Interviewer: The target is a DUF559 domain-containing protein from Herpetosiphon: MDRLQIPYHLAQKIQAIAQTFRKVATPSEALLWEAIRGRKLDGRKFRRQHPIGSFIVDFICIEEMLIVEVDGAIHSDQYEADAERQALLECLGYRVLRLTADSVEHDLPNALAAIQGMWCI

The starting minibinder is: SEEEVYRELIQFLRGASRRVIDLIEEKGDPDDVENKIDILREIFRELFEYLESKGLKELAKEVQDELKRFLEEVKRKLQ

Co-folded model of the target and the binder:
């Protein structure tokens, strides 16, 4: 791939948007999205499968600088990559709330309350 | 060649634009559509500015024309 001549940040954005067309939402992600899309959670605008750097985050509310990740399965062999991802997002100023898939699927009101507890404004 | 790379990027953006238009026609989630439009517009703008900075006027114009076509099609489909 002969892409040496374009800025790195542009190359990252191109790779990220290509990935968004391939990504399939898990059942828990679809359930949470339905509850928060369209500003339904306290008027906050969420975007899903949003690229930041080389990563795609599950949900983001830019006005609150809040990322919400629904944890389907974090493999132990991926711990260092997850730590680098977390550090980058926090370095950019985002707070990251991790929810379990189980909590979203079986206790959605409590999962939404956890998100609401993260509001800064 | 360098020019061949830039033309491949323009073709990619054309394809991505088509995918967004398809999503609109399939009645995709409006927030997902808006997000993809925002991201694509940023990519078009950055590529245009980069090609202009390299003095590649014809390629930069191709990018600008493609963005214009994309946004016009989006407007038509969302009316």
């Amino acid at each position: 791939m002969d892409r040496l001549q374009i800025p790195y940040h542009l190359a990252q954005k191109i790779q990220a948007i290509a990935q968004t067309f391939r990504k399939v939402a898990t059942p828990s992600e679809a359930l949470l999205w339905e509850a928060i899309r369209g500003r339904k959670l306290d008027g906050r605008k969420f975007r899903r499968q949003h690229p930041i750097g080389s990563f795609i985050v599950d949900f983001i509310c830019i006005e609150e600088m809040l990322i919400v990740e629904v944890d389907g399965a974090i493999h132990s062999d991926q711990y260092e990559a997850d730590a680098e991802r977390q550090a980058l997002l926090e370095c950019l100023g985002y707070r990251v709330l991790r929810l379990t898939a189980d909590s979203v699927e079986h206790d959605l009101p409590n999962a939404l309350a956890a998100i609401q507890g993260m509001w800064c404004i | 060649s360098e020019e061949e790379v830039y033309r491949e990027l323009i073709q990619f953006l054309r394809g991505a634009s088509r995918r967004v238009i398809d999503l609109i026609e399939e009645k995709g989630d409006p927030d997902d559509v808006e997000n993809k439009i925002d991201i694509l517009r940023e990519i078009f703008r950055e590529l245009f500015e980069y090609l202009e900075s390299k003095g590649l006027k014809e390629l930069a114009k191709e990018v600008q024309d493609e963005l214009k076509r994309f946004l016009e099609e989006v407007k038509r489909k969302l009316q």

Designer: All structures and binding changes here come from computer prediction, not from laboratory measurement.

Interviewer: The first step is Y6L, in the binder's first helix, where the tyrosine rests on the target's Q5 and I6. What happens?

Designer: It ranks better and becomes the working design. Leucine makes no lasting contact itself, but the binder's L9 now reaches the target's A11 and I14. Removing the ring may let the helix settle differently.

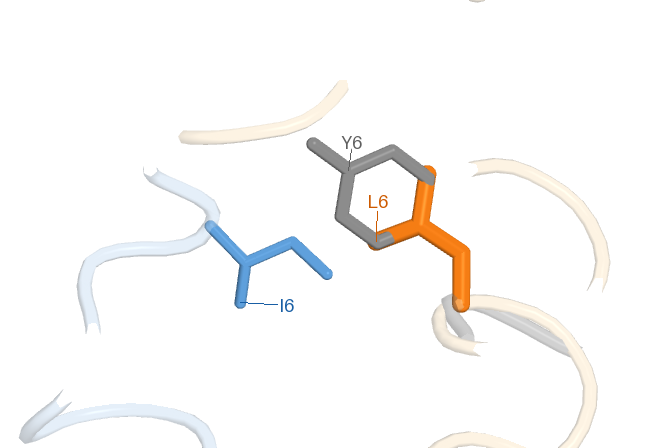
Y6L beside the target's I6, with the old side chain gray, the new one orange and target residues blue. In every panel, a dashed line is a polar contact in that particular model; only those that persist from model to model count as bonds in the text.

Interviewer: What about L9Y/L40F/K54D? L9 touches the target's A11 and I14, second-helix L40 touches its F21, and K54 has no regular partner.

Designer: This ranks far worse. The rings keep those contacts and D54 pairs with the target's R3, but the binder's I39 and I43 lose hydrophobic contacts. Crowding is possible, though the mutations can't be separated.

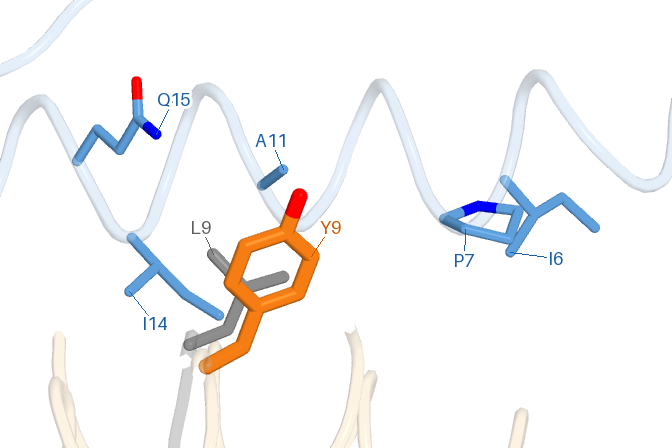
L9Y near the target's A11 and I14.

Interviewer: In L13E/D29E/N35D/E46N, the original residues respectively touch the target's I14, bond with W33 and R37, hydrogen-bond to R47 and pair with K13.

Designer: Binding is predicted to weaken sharply, and no reliable pose emerges. Placing a charge against the target's hydrophobic I14 is one plausible cost.

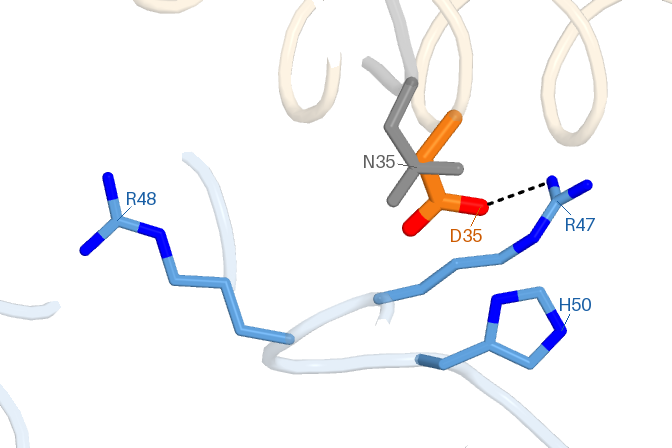
N35D with the target's R47, R48 and H50.

Interviewer: And A16E/D29E/D32Q? A16 lies against the target's F21, loop residue D29 holds W33 and R37, and D32 forms a salt bridge with R48.

Designer: It underperforms badly in silico, with no dependable placement. Glutamine cannot form that salt bridge, and glutamate may fit poorly in the alanine's space.

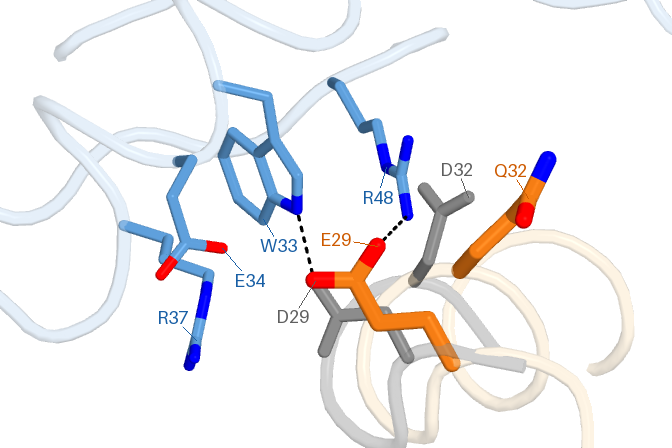
D29E and D32Q near the target's W33, R37 and R48.

Interviewer: L6F/F12Y/D29V/D32S changes those aspartates differently. L6 is free of the target, while F12 sits on its I14, Q15 and A18.

Designer: The variant ranks far worse and its pose is uncertain. Removing two acids that face target arginines could explain that, but so could the aromatic substitutions.

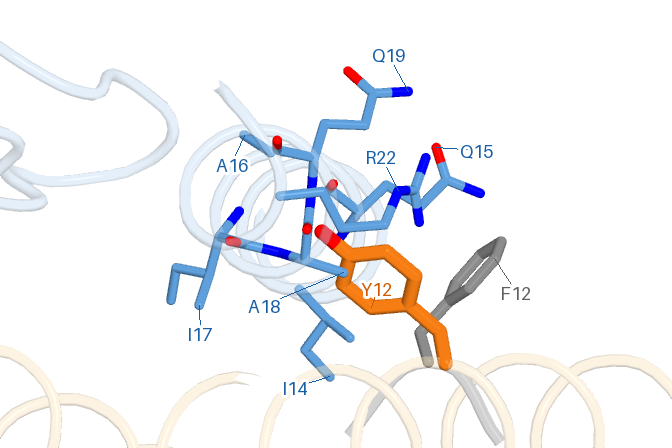
F12Y, overlaid on the earlier pose, near the target's I14, Q15 and A18.

Interviewer: How does Y50V fare? This second-helix tyrosine covers the target's I6 and P7.

Designer: It ranks worse. Valine keeps P7 but loses I6, and several first-helix contacts slip. In this background, the smaller side chain seems to leave that end less supported.

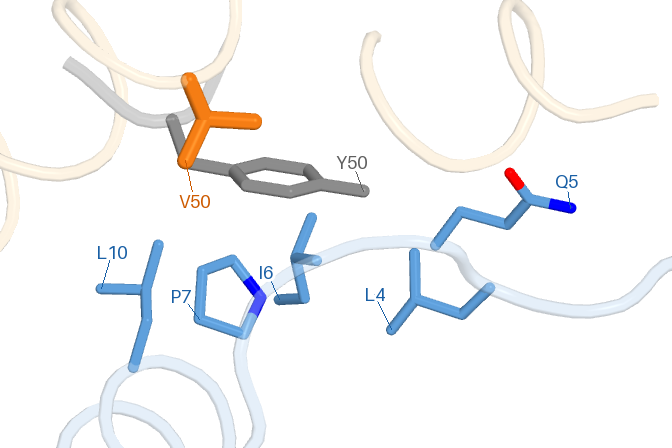
Y50V near the target's I6 and P7.

Interviewer: Take A16E/N35K/D38A/L47H. A16 meets the target's F21, N35 bonds to R47, D38 grazes R47, and L47 touches L10 and I14.

Designer: Predicted binding falls steeply, leaving no trustworthy pose. Adding lysine and removing an acid beside the target's arginine could be repulsive, while the other mutations put polar groups against hydrophobic surface.

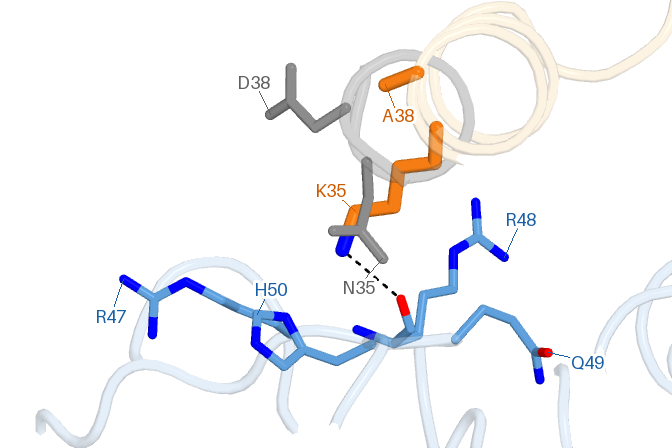
N35K and D38A by the target's R47 and H50.

Interviewer: What does A16Q do alone, at that contact with the target's F21?

Designer: It underperforms the working design in silico. Glutamine touches the target's A18 instead, and the binder's I39 also loses F21. A small residue probably lets the helices approach that ring closely.

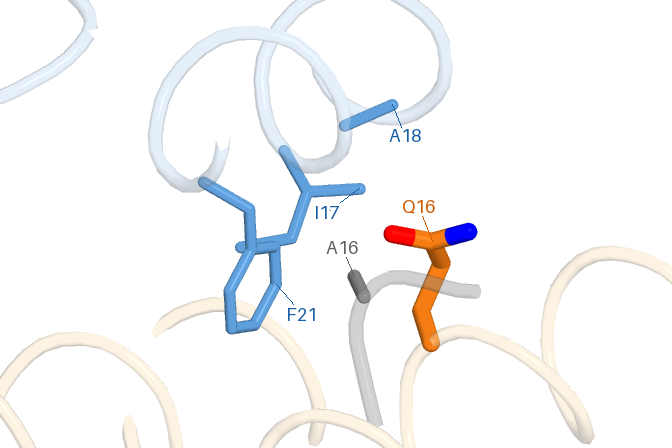
A16Q near the target's A18 and F21.

Interviewer: Consider L9E/F12L/I43L. L9 touches the target's A11 and I14; F12 its I14, Q15 and A18; and I43 its K13, I14 and I17.

Designer: This is predicted to strengthen binding, and all three mutations enter the working design. Both leucines keep their predecessors' partners, E9 touches the target's I6 and A11, and the binder's E46 gains the target's L10. The fit may be better, but no single mutation can take credit.

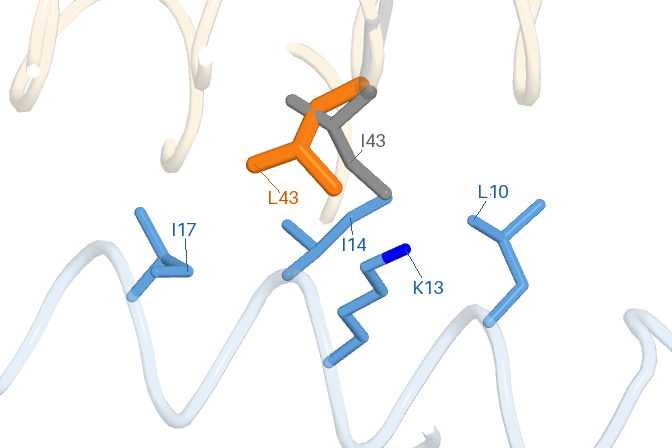
I43L among the target's L10, K13, I14 and I17.

Interviewer: Then L6Y/L13N/I39L/L47A? L6 now touches the target's I6, L13 its I14, I39 its I17, F21 and P51, and L47 its L10.

Designer: It ranks far worse, and the binder shifts. N13 and A47 scarcely reach their partners, while L39 and A16 lose the target's F21. Thinner hydrophobic packing is a likely cause.

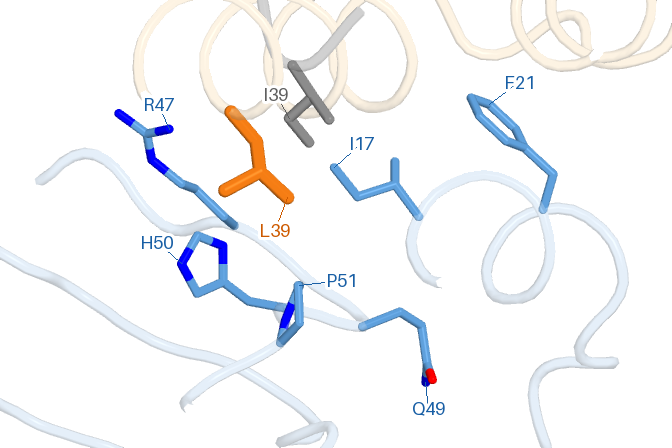
I39L near the target's I17, F21, H50 and P51.

Interviewer: What about K54Y alone, where the lysine has no steady partner?

Designer: The ranking is essentially unchanged, so K54 stays. Tyrosine and nearby binder residues reach the target's L4, but contact near that chain end apparently adds little.

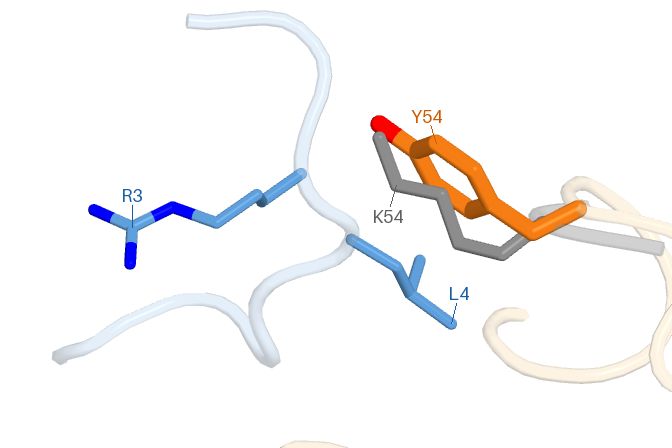
K54Y beside the target's R3 and L4.

Interviewer: D31N alters a second-helix aspartate that hydrogen-bonds to the backbone of the target's G38.

Designer: Binding is predicted to weaken. Asparagine only brushes G38. Although similar in size, it is neutral, and the charged carboxylate probably accepts that backbone hydrogen bond better.

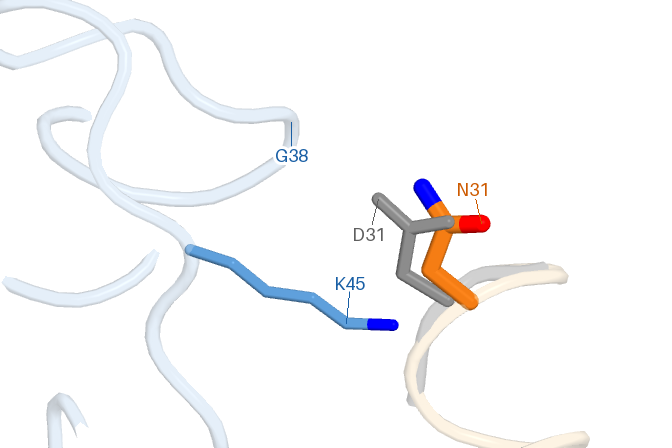
D31N near the target's G38 and K45.

Interviewer: How about R19E/L43S/Y50V/E52R? R19 grazes the target's F21, L43 touches K13, I14 and I17, and Y50 covers Q5 through P7 with backbone hydrogen bonds. E52 has no partner.

Designer: Together they outperform the working design in silico and are all kept. E19 lies against the target's F21 and R22, where an acid plausibly suits better than arginine. V50 touches the target's P7 and L10, and the binder's D31 and D32 gain the target's W33. S43 makes little contact and R52 none that lasts. Y50V ranks worse alone in the earlier background, so either context matters or its companions outweigh its cost.

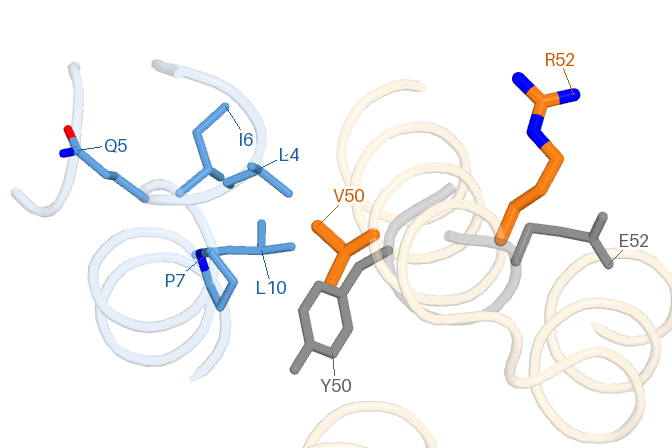
Y50V and E52R, with the target's I6, P7 and L10.

Interviewer: K36F replaces a second-helix lysine lying against the target's F21. What follows?

Designer: It ranks far worse. Phenylalanine touches the target's T20 and F21, but the binder's E19, D32 and N35 each lose a contact. The rigid ring may disturb neighbors that flexible lysine accommodates.

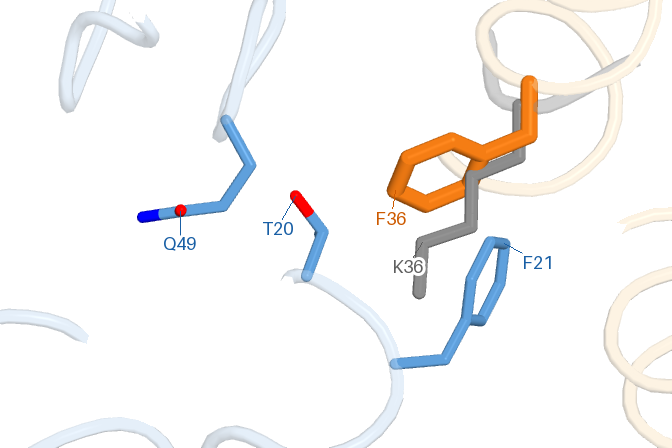
K36F beside the target's T20 and F21.

Interviewer: And A16Q in this background, where alanine still meets the target's F21?

Designer: Predicted binding drops sharply. Glutamine touches the target's A18 and F21 and hydrogen-bonds to the I14 backbone, yet the binder's L12 and E19 lose contacts. Again, the space appears too tight.

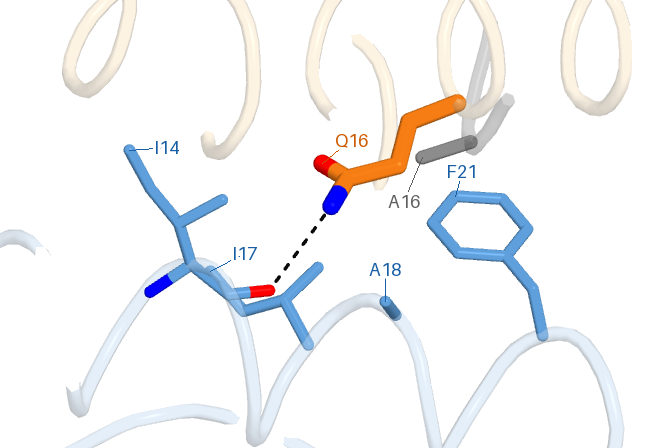
A16Q with the target's I14, A18 and F21.

Interviewer: What of K36F/E49K/F70K? K36 rests on the target's F21, while E49 and third-helix F70 have no steady target partner.

Designer: It underperforms heavily in silico. The binder moves, putting F36 on the target's I14 and I17, and neither lysine finds a partner. K36F may be enough to explain the loss, though F70K could also disturb the binder's core.

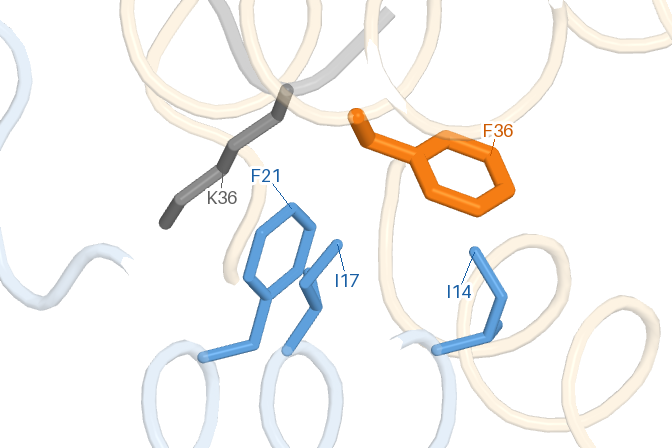
K36F near the target's I14, I17 and F21.

Interviewer: Which design comes out best overall?

Designer: The one carrying Y6L/L9E/F12L/R19E/I43S/Y50V/E52R. It ranks far better than the start, with a confidently predicted interface: SEEEVLREEIQLLRGASREVIDLIEEKGDPDDVENKIDILRESFRELFEVLRSKGLKELAKEVQDELKRFLEEVKRKLQ

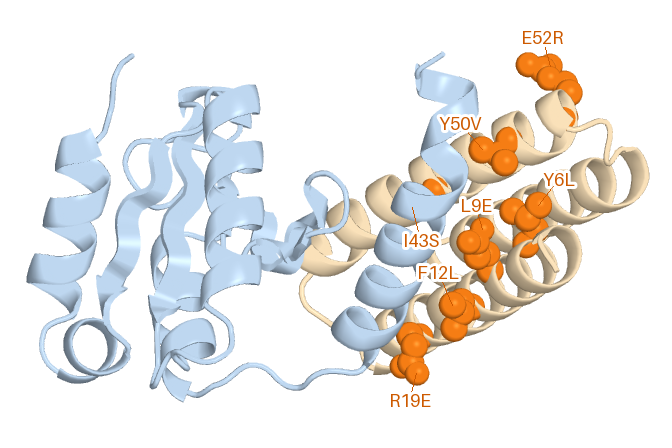
The final complex, with the target pale blue, the binder pale orange and side chains differing from the start as orange spheres.

Interviewer: So what does this target want from a binder?

Designer: The predictions favor compact hydrophobic packing along the target's helix from L10 to F21, supplied by the binder's L12, L13, A16, V20, I39, L40 and L47. Around the target's F21, they favor small alanine at binder position 16 and flexible lysine at 36.

They also favor acids facing the target's basic residues: E19 by R22, D32 by R48, E34 by K45, D38 by R47, and E42 and E46 by K13. The binder's D29 and N35 hydrogen-bond to the target's W33 and to its R47 and H50, respectively, and D31 holds the G38 backbone. Of these polar positions, only 31 is tested alone.

The predictions argue against enlarging position 16, putting a ring at 36 or neutralizing 31, and, less directly, against polar replacements at 13 and 47. Extra contacts are not enough when they displace the existing ones.